# Designing a nanobody against a Clostridium protein

Our target is an Immunity protein 40 domain-containing protein from Clostridium.

Target sequence: MSIHCRINLPDNFPKELIDISKSLKNIGVLELAWNKENSIKVIDFLNENNYLILGGDVYKVIDGELNSTCDSWYFSGDKFKSSQELLYESRNRAIEYINKYHKMNGQDYYYSIVFILSK

Starting nanobody, numbered sequentially rather than by an antibody scheme: EVQLVESGGGVVQPGRSLRLSCAASGFYIYIYVLHWVRQAPGKGLEWIGNINFLGNTNYNPSLKSLVTISRDDSTNTLYLQMNSLRAEDTAIYYCARSFPYRGGGGNIPYFDSWGKGTLVTVSS

Computed backbone of the complex, before any changes:
Amino acid sequence: MSIHCRINLPDNFPKELIDISKSLKNIGVLELAWNKENSIKVIDFLNENNYLILGGDVYKVIDGELNSTCDSWYFSGDKFKSSQELLYESRNRAIEYINKYHKMNGQDYYYSIVFILSK
Amino acid sequence: EVQLVESGGGVVQPGRSLRLSCAASGFYIYIYVLHWVRQAPGKGLEWIGNINFLGNTNYNPSLKSLVTISRDDSTNTLYLQMNSLRAEDTAIYYCARSFPYRGGGGNIPYFDSWGKGTLVTVSS
Repeated sequence: MSIHCRINLPDNFPKELIDISKSLKNIGVLELAWNKENSIKVIDFLNENNYLILGGDVYKVIDGELNSTCDSWYFSGDKFKSSQELLYESRNRAIEYINKYHKMNGQDYYYSIVFILSK
Repeated sequence: EVQLVESGGGVVQPGRSLRLSCAASGFYIYIYVLHWVRQAPGKGLEWIGNINFLGNTNYNPSLKSLVTISRDDSTNTLYLQMNSLRAEDTAIYYCARSFPYRGGGGNIPYFDSWGKGTLVTVSS
């Protein structure tokens, strides 16, 4: 399968966060997305387990299905030198984006999250 | 300051192999997507392939059997291995980076930094 899951969840990832997610499978993406509140919980869990939050994509719920908005955010690590700085700033960038997006656009949006283990 | 510096180019005989390097500075390559692109004399840019932040590679289907992209995170260096070189492989070879990007956003990567290129001439 050429679009097989690109990012595996950690083995200890909370099942309850999987259960409340929406799958992107119907648009050919083997990933999950969460509403604003739950996306922040996912980001905090990942960050506490030493994952950098590299960015994510925003989807709109239309008739119970996720549709791409073509909106996304990314973390630029160019100015940060330590893994602690990268972890801290990547989390903050993600949460700031999601909070702002929610404030500006409302509740009908879900967020997928791109992450990688910090070195 | 973000920099990408290609090396390893030069004159090489047809049928030989060549490995190009791209030394990156000012950022950690493991958190970005790195690409190779080439431009033959008088022609447009041709995307060769990339290696993403997960270590997965994608290739131009027309070149897939001839090239291999790899990286060394400890030296912050991207590589392009080219085999069975032909005259049509004569080009300036560039490395470029893009941000991690997934889902239904843009279909075309946005390259925010490029190297100056290294010339490969395949000639007898």

Every structure here is modeled, and every effect on binding is an estimate untested by experiment.

## CDR3 and the target's strands

We begin in the binder's third loop, CDR3. When you swap Tyr101 to Ile, predicted affinity rises. The tyrosine only grazes target Asp57, whereas isoleucine rests against the strand residues Gly55 and Tyr74. Next door, binder Arg102 gains contact with target Val29 and a backbone hydrogen bond to Asp57. A compact, branched hydrophobe probably fits this surface better. We keep it, and this design becomes the incumbent, our best so far.

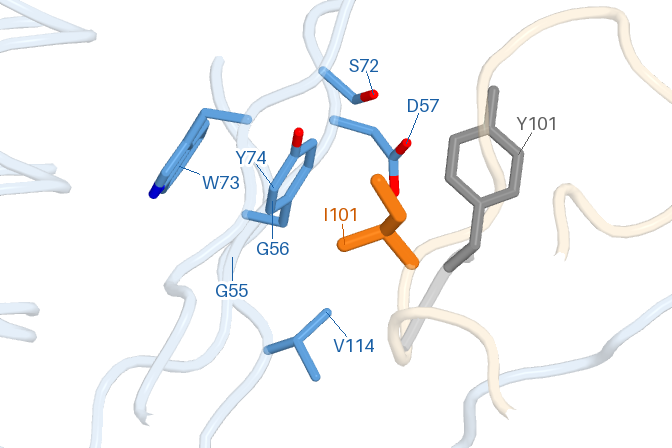
Tyr101 to Ile, with the old side chain gray, the new one orange, and target residues including Gly55, Asp57 and Tyr74 blue. Throughout, dashed lines are the polar contacts of just the one model drawn; the text goes by what most predictions agree on, which may be fewer bonds.

Two residues back, Phe99 to His seems to help predicted binding. Phenylalanine lies against target Tyr74 and Ser76. Histidine keeps Tyr74, reaches target Leu54 and hydrogen-bonds to the backbone of Phe75. Neighboring contacts rearrange too, but the likely advantage is a ring that both packs and offers a polar nitrogen to the strand. His99 joins the incumbent.

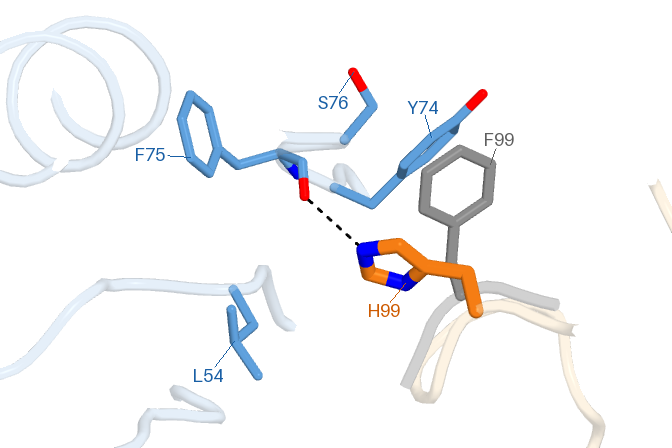
Phe99 to His, beside target Leu54, Tyr74, Phe75 and Ser76.

Now take Leu54 to Gln in CDR2 together with His99 to Tyr. Relative to the incumbent, computed binding deteriorates. Binder position 54 trades faint contacts with target Ile7 and Ile116 for faint ones with Arg6 and Asn8. The tyrosine sits on target Tyr74 and Ser76, as phenylalanine does, and the binder shifts. Losing the bond to target Phe75 may be the cost, though we can't separate the swaps. We keep neither.

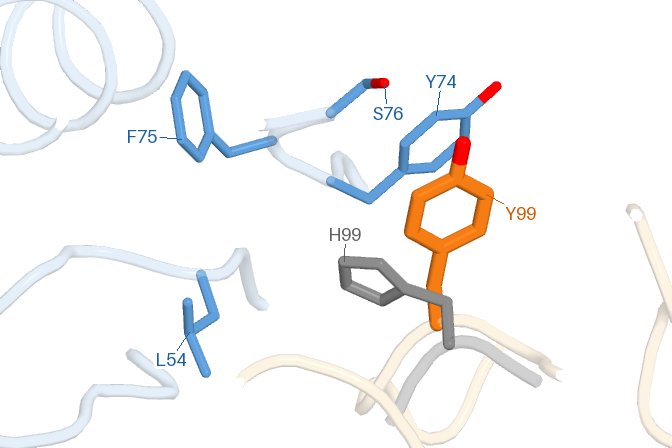
His99 to Tyr, beside target Leu54, Tyr74, Phe75 and Ser76.

When Gly55 to Glu is modeled in CDR2, the complex is destabilized. Glycine has no lasting partner, while glutamate forms a salt bridge with target Lys119. Elsewhere, binder Gly26 gains a backbone bond with target Lys79, and binder His99 loses target Leu54. These contacts don't readily explain the decline. Gly55 stays.

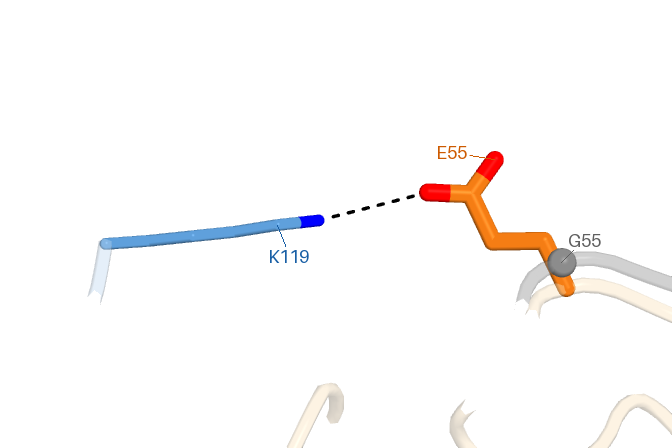
Gly55 to Glu, with target Lys119.

Back in CDR3, the Ile101 to Gly variant is predicted to bind far less tightly than the incumbent. Isoleucine covers target Gly55, Tyr74 and Val114, but glycine holds on to nothing, and the binder settles differently. Presumably this patch needs a side chain to fill it, so Ile101 remains.

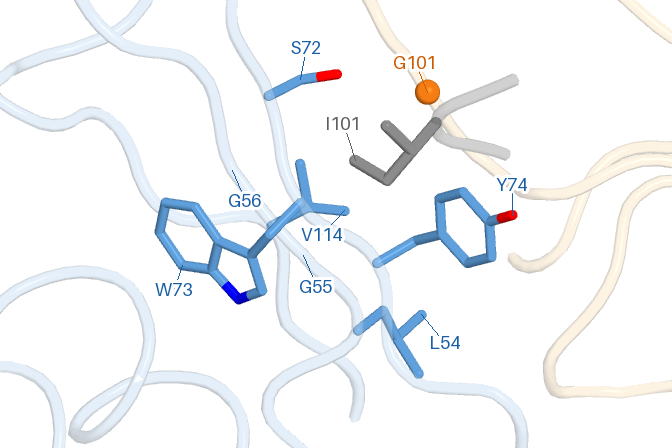
Ile101 to Gly, among target residues including Gly55, Tyr74 and Val114.

The next step pairs His99 to Ser with Gly105 to Ile, and the computed effect on binding is strongly detrimental. Serine only brushes target Tyr74, giving up histidine's packing and its bond to Phe75. Binder position 105 merely goes from skimming target Ile3 to skimming Cys70, and the pose moves. Serine is plausibly too short to replace a ring, although either swap could contribute. Both are dropped.

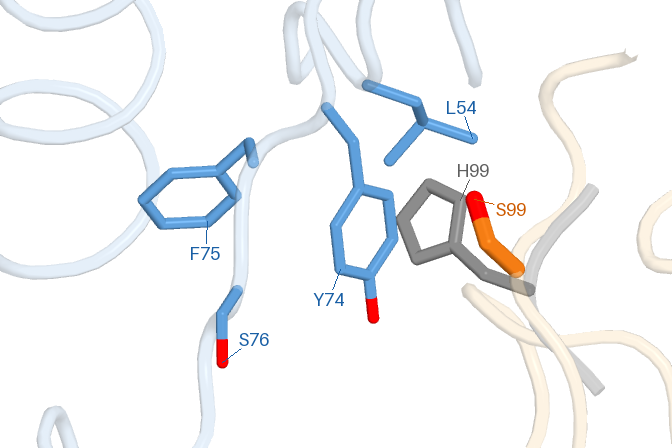
His99 to Ser, facing target Leu54, Tyr74, Phe75 and Ser76.

## The tyrosines of CDR1

When you swap Tyr30 to Lys in CDR1, predicted affinity falls sharply. The tyrosine nestles among target Leu52, Ile116, Ser118 and Lys119, and hydrogen-bonds to the Lys119 backbone. The lysine variant can't be placed reliably, so we have no new contacts to inspect. A flexible positive charge is probably a poor substitute for a ring between hydrophobic residues and another lysine. We retain Tyr30.

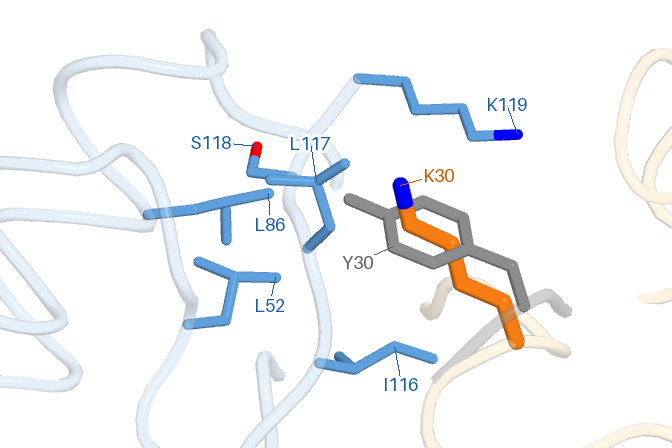
Tyr30 to Lys, with target residues including Leu52, Ile116, Ser118 and Lys119.

Nearby, Tyr28 to Ile seems not to matter for predicted binding. Tyrosine leans on target Phe80 and the helix residue Leu86, and bonds to the Lys81 backbone. Isoleucine loses that bond but packs against target Gly77 and Leu86, while binder Ile31 slips off target Leu52. Hydrophobic contact with Leu86 may be enough here. With no clear gain, the incumbent stands.

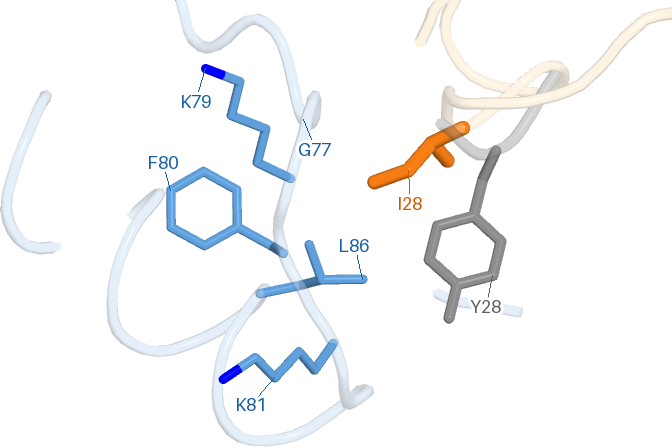
Tyr28 to Ile, near target Gly77, Lys79, Phe80, Lys81 and Leu86.

## The far side of CDR3

Consider Gly106 to Pro together with Pro109 to Asp. Relative to the incumbent, computed binding improves. Neither position has a steady contact with the target, before or after. Yet binder Ile101 gains a backbone hydrogen bond to target Arg6 and packing against target Leu54, and binder Gly26 pairs its backbone with that of target Lys79. Proline restricts a backbone, so adding one and removing another may reshape the loop. The credit belongs to the pair, and both go forward.

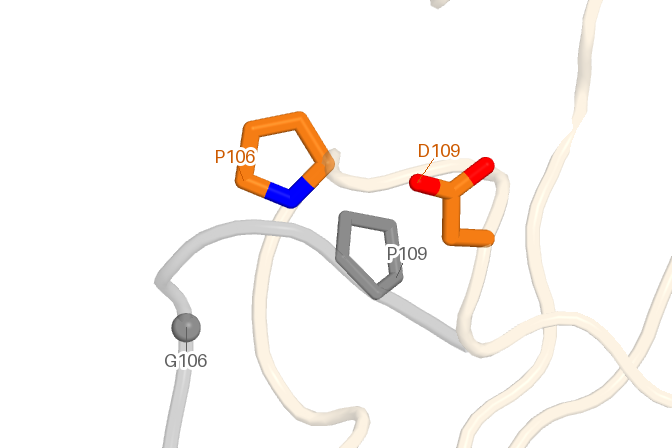
Gly106 to Pro and Pro109 to Asp, with the old binder laid onto the new pose and no target residue close enough to draw.

## The hydrophobic face of the strands

When Tyr30 to Lys and Ile31 to Leu are modeled together in CDR1, the complex is greatly destabilized. Lysine only skims target Ile116, Ser118 and Lys119, where tyrosine packs closely. Leucine trades isoleucine's hold on target Leu52 for glancing contacts. The salt bridge from binder Asp73 to target Lys119 also goes, as does the bond from binder Ile101 to target Arg6. Since Lys30 fares badly alone, it is the likelier cause. We take neither swap.

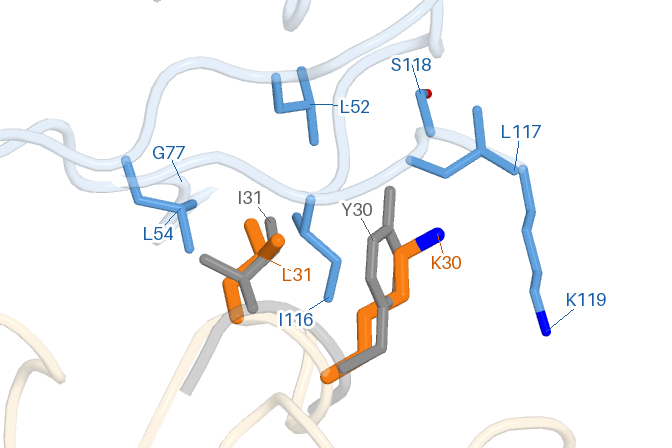
Tyr30 to Lys and Ile31 to Leu, with target residues including Leu52, Leu54, Ile116 and Lys119.

The Ile101 to Tyr variant, which restores the starting residue in CDR3, is predicted to bind far less tightly than the incumbent. This time tyrosine does pack, against target Gly55, Gly56, Tyr74 and Val114. But it lacks isoleucine's contact with target Leu54 and the backbone bond to Arg6, and binder Phe53 and Leu54 lose that arginine too. The larger ring may keep its neighbors from seating well. Ile101 stays.

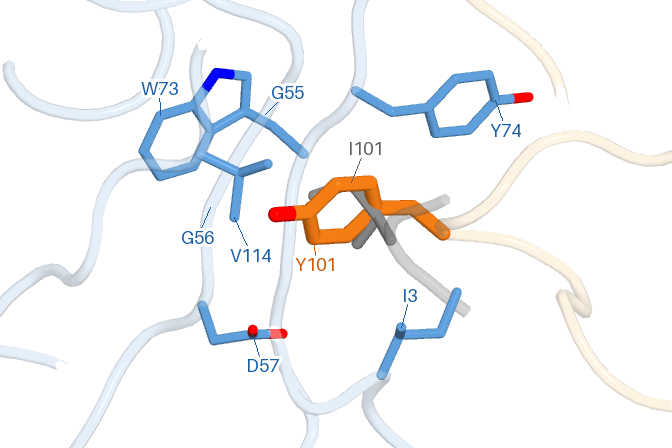
Ile101 to Tyr, among target residues including Gly55, Gly56, Tyr74 and Val114.

## The target's surrounding loops

This step combines Arg97 to Gly and Arg102 to Ile in CDR3, and the predicted effect on binding is severely detrimental. In the incumbent, Arg97 forms a salt bridge with target Asp78, while Arg102 hydrogen-bonds to target Ser72 and the Cys70 backbone. The variant has no trustworthy pose. Neither replacement offers a polar side chain, which may explain the loss, but we can't apportion it. Both arginines remain.

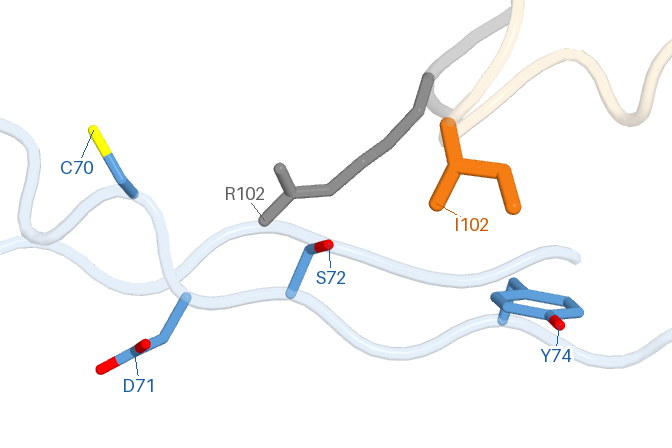
Arg102 to Ile, beside target Cys70, Asp71, Ser72 and Tyr74.

When you swap Tyr30 to Asn and Arg102 to Ser, expected affinity falls steeply. The binder's placement is again uncertain, so we reason from the old contacts. Asparagine lacks the broad ring that covers target Leu52 and Ile116, and serine may be too short to reach target Cys70 and Ser72. Either change could be responsible, and both are discarded.

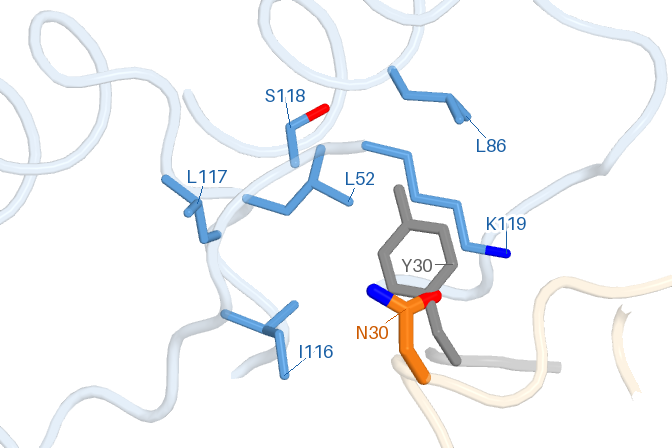
Tyr30 to Asn, with target residues including Leu52, Ile116, Ser118 and Lys119.

In CDR2, Leu54 to Asp seems to hurt modeled binding. Leucine lies against target Arg6, and you might expect aspartate to pair with that charge, but it only grazes Cys5. Binder Phe53 and Ile101 lose their contacts with Arg6 as well, and binder Gly26 loses its bond to target Lys79. Nonpolar packing along the arginine appears more useful here than an opposite charge. We keep the leucine.

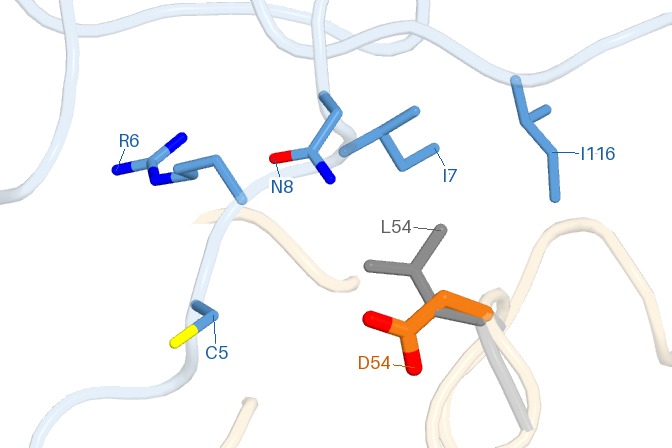
Leu54 to Asp, near target Cys5, Arg6, Ile7, Asn8 and Ile116.

Now take Tyr32 to Arg in CDR1. Relative to the incumbent, predicted binding deteriorates badly. Tyrosine hydrogen-bonds to target Asp78. Arginine could in principle make a salt bridge there, but no dependable pose emerges. Binder Arg97 already pairs with that aspartate, so perhaps another positive charge crowds the site. Tyr32 stays.

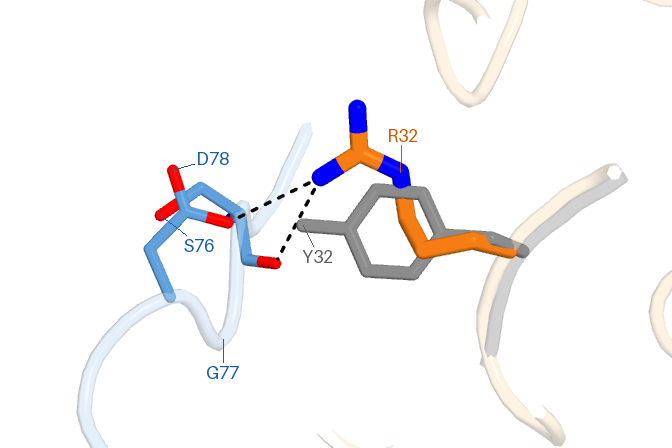
Tyr32 to Arg, facing target Ser76, Gly77 and Asp78.

## The whole interface

The best design carries Phe99 to His, Tyr101 to Ile, Gly106 to Pro and Pro109 to Asp, all in CDR3. It is predicted to bind far better than the start, with moderate confidence in the modeled interface.

Final sequence: EVQLVESGGGVVQPGRSLRLSCAASGFYIYIYVLHWVRQAPGKGLEWIGNINFLGNTNYNPSLKSLVTISRDDSTNTLYLQMNSLRAEDTAIYYCARSHPIRGGGPNIDYFDSWGKGTLVTVSS

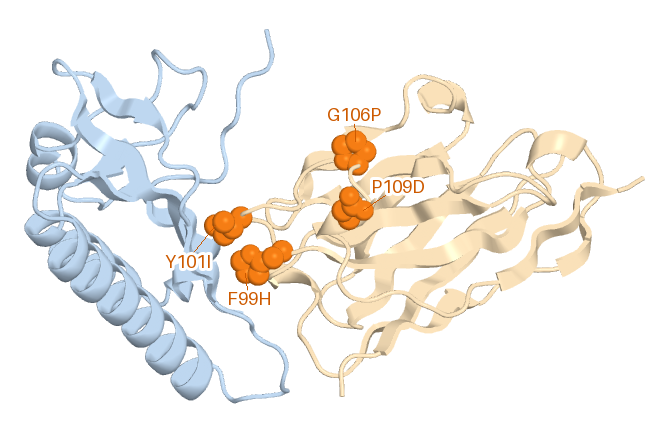
The final complex, with the target pale blue, the binder pale orange, and side chains that differ from the start as orange spheres.

So what does this target want? On the strands around target Leu54, Gly55, Tyr74 and Val114, the predictions favor a compact, branched hydrophobe at binder position 101 and a small hydrogen-bonding ring at 99. They also favor binder Pro106 and Asp109 as a pair, possibly for loop shape.

Around that center, they favor keeping binder Tyr30 against target Leu52 and Ile116, and binder Leu54 against target Arg6, beside the binder's untested Phe53. Binder position 28 accepts either tyrosine or isoleucine. For polar contacts, they favor binder Tyr32 and Arg97 at target Asp78, and binder Arg102 at target Cys70 and Ser72, though the evidence for the arginines comes only from paired swaps.

The predictions argue against glycine or tyrosine at binder position 101, positive charges at 30 and 32, and negative charges at 54 and 55. An opposite charge nearby on the target is not reason enough for a swap: the favored side chains fit the surface and leave their neighbors' contacts intact.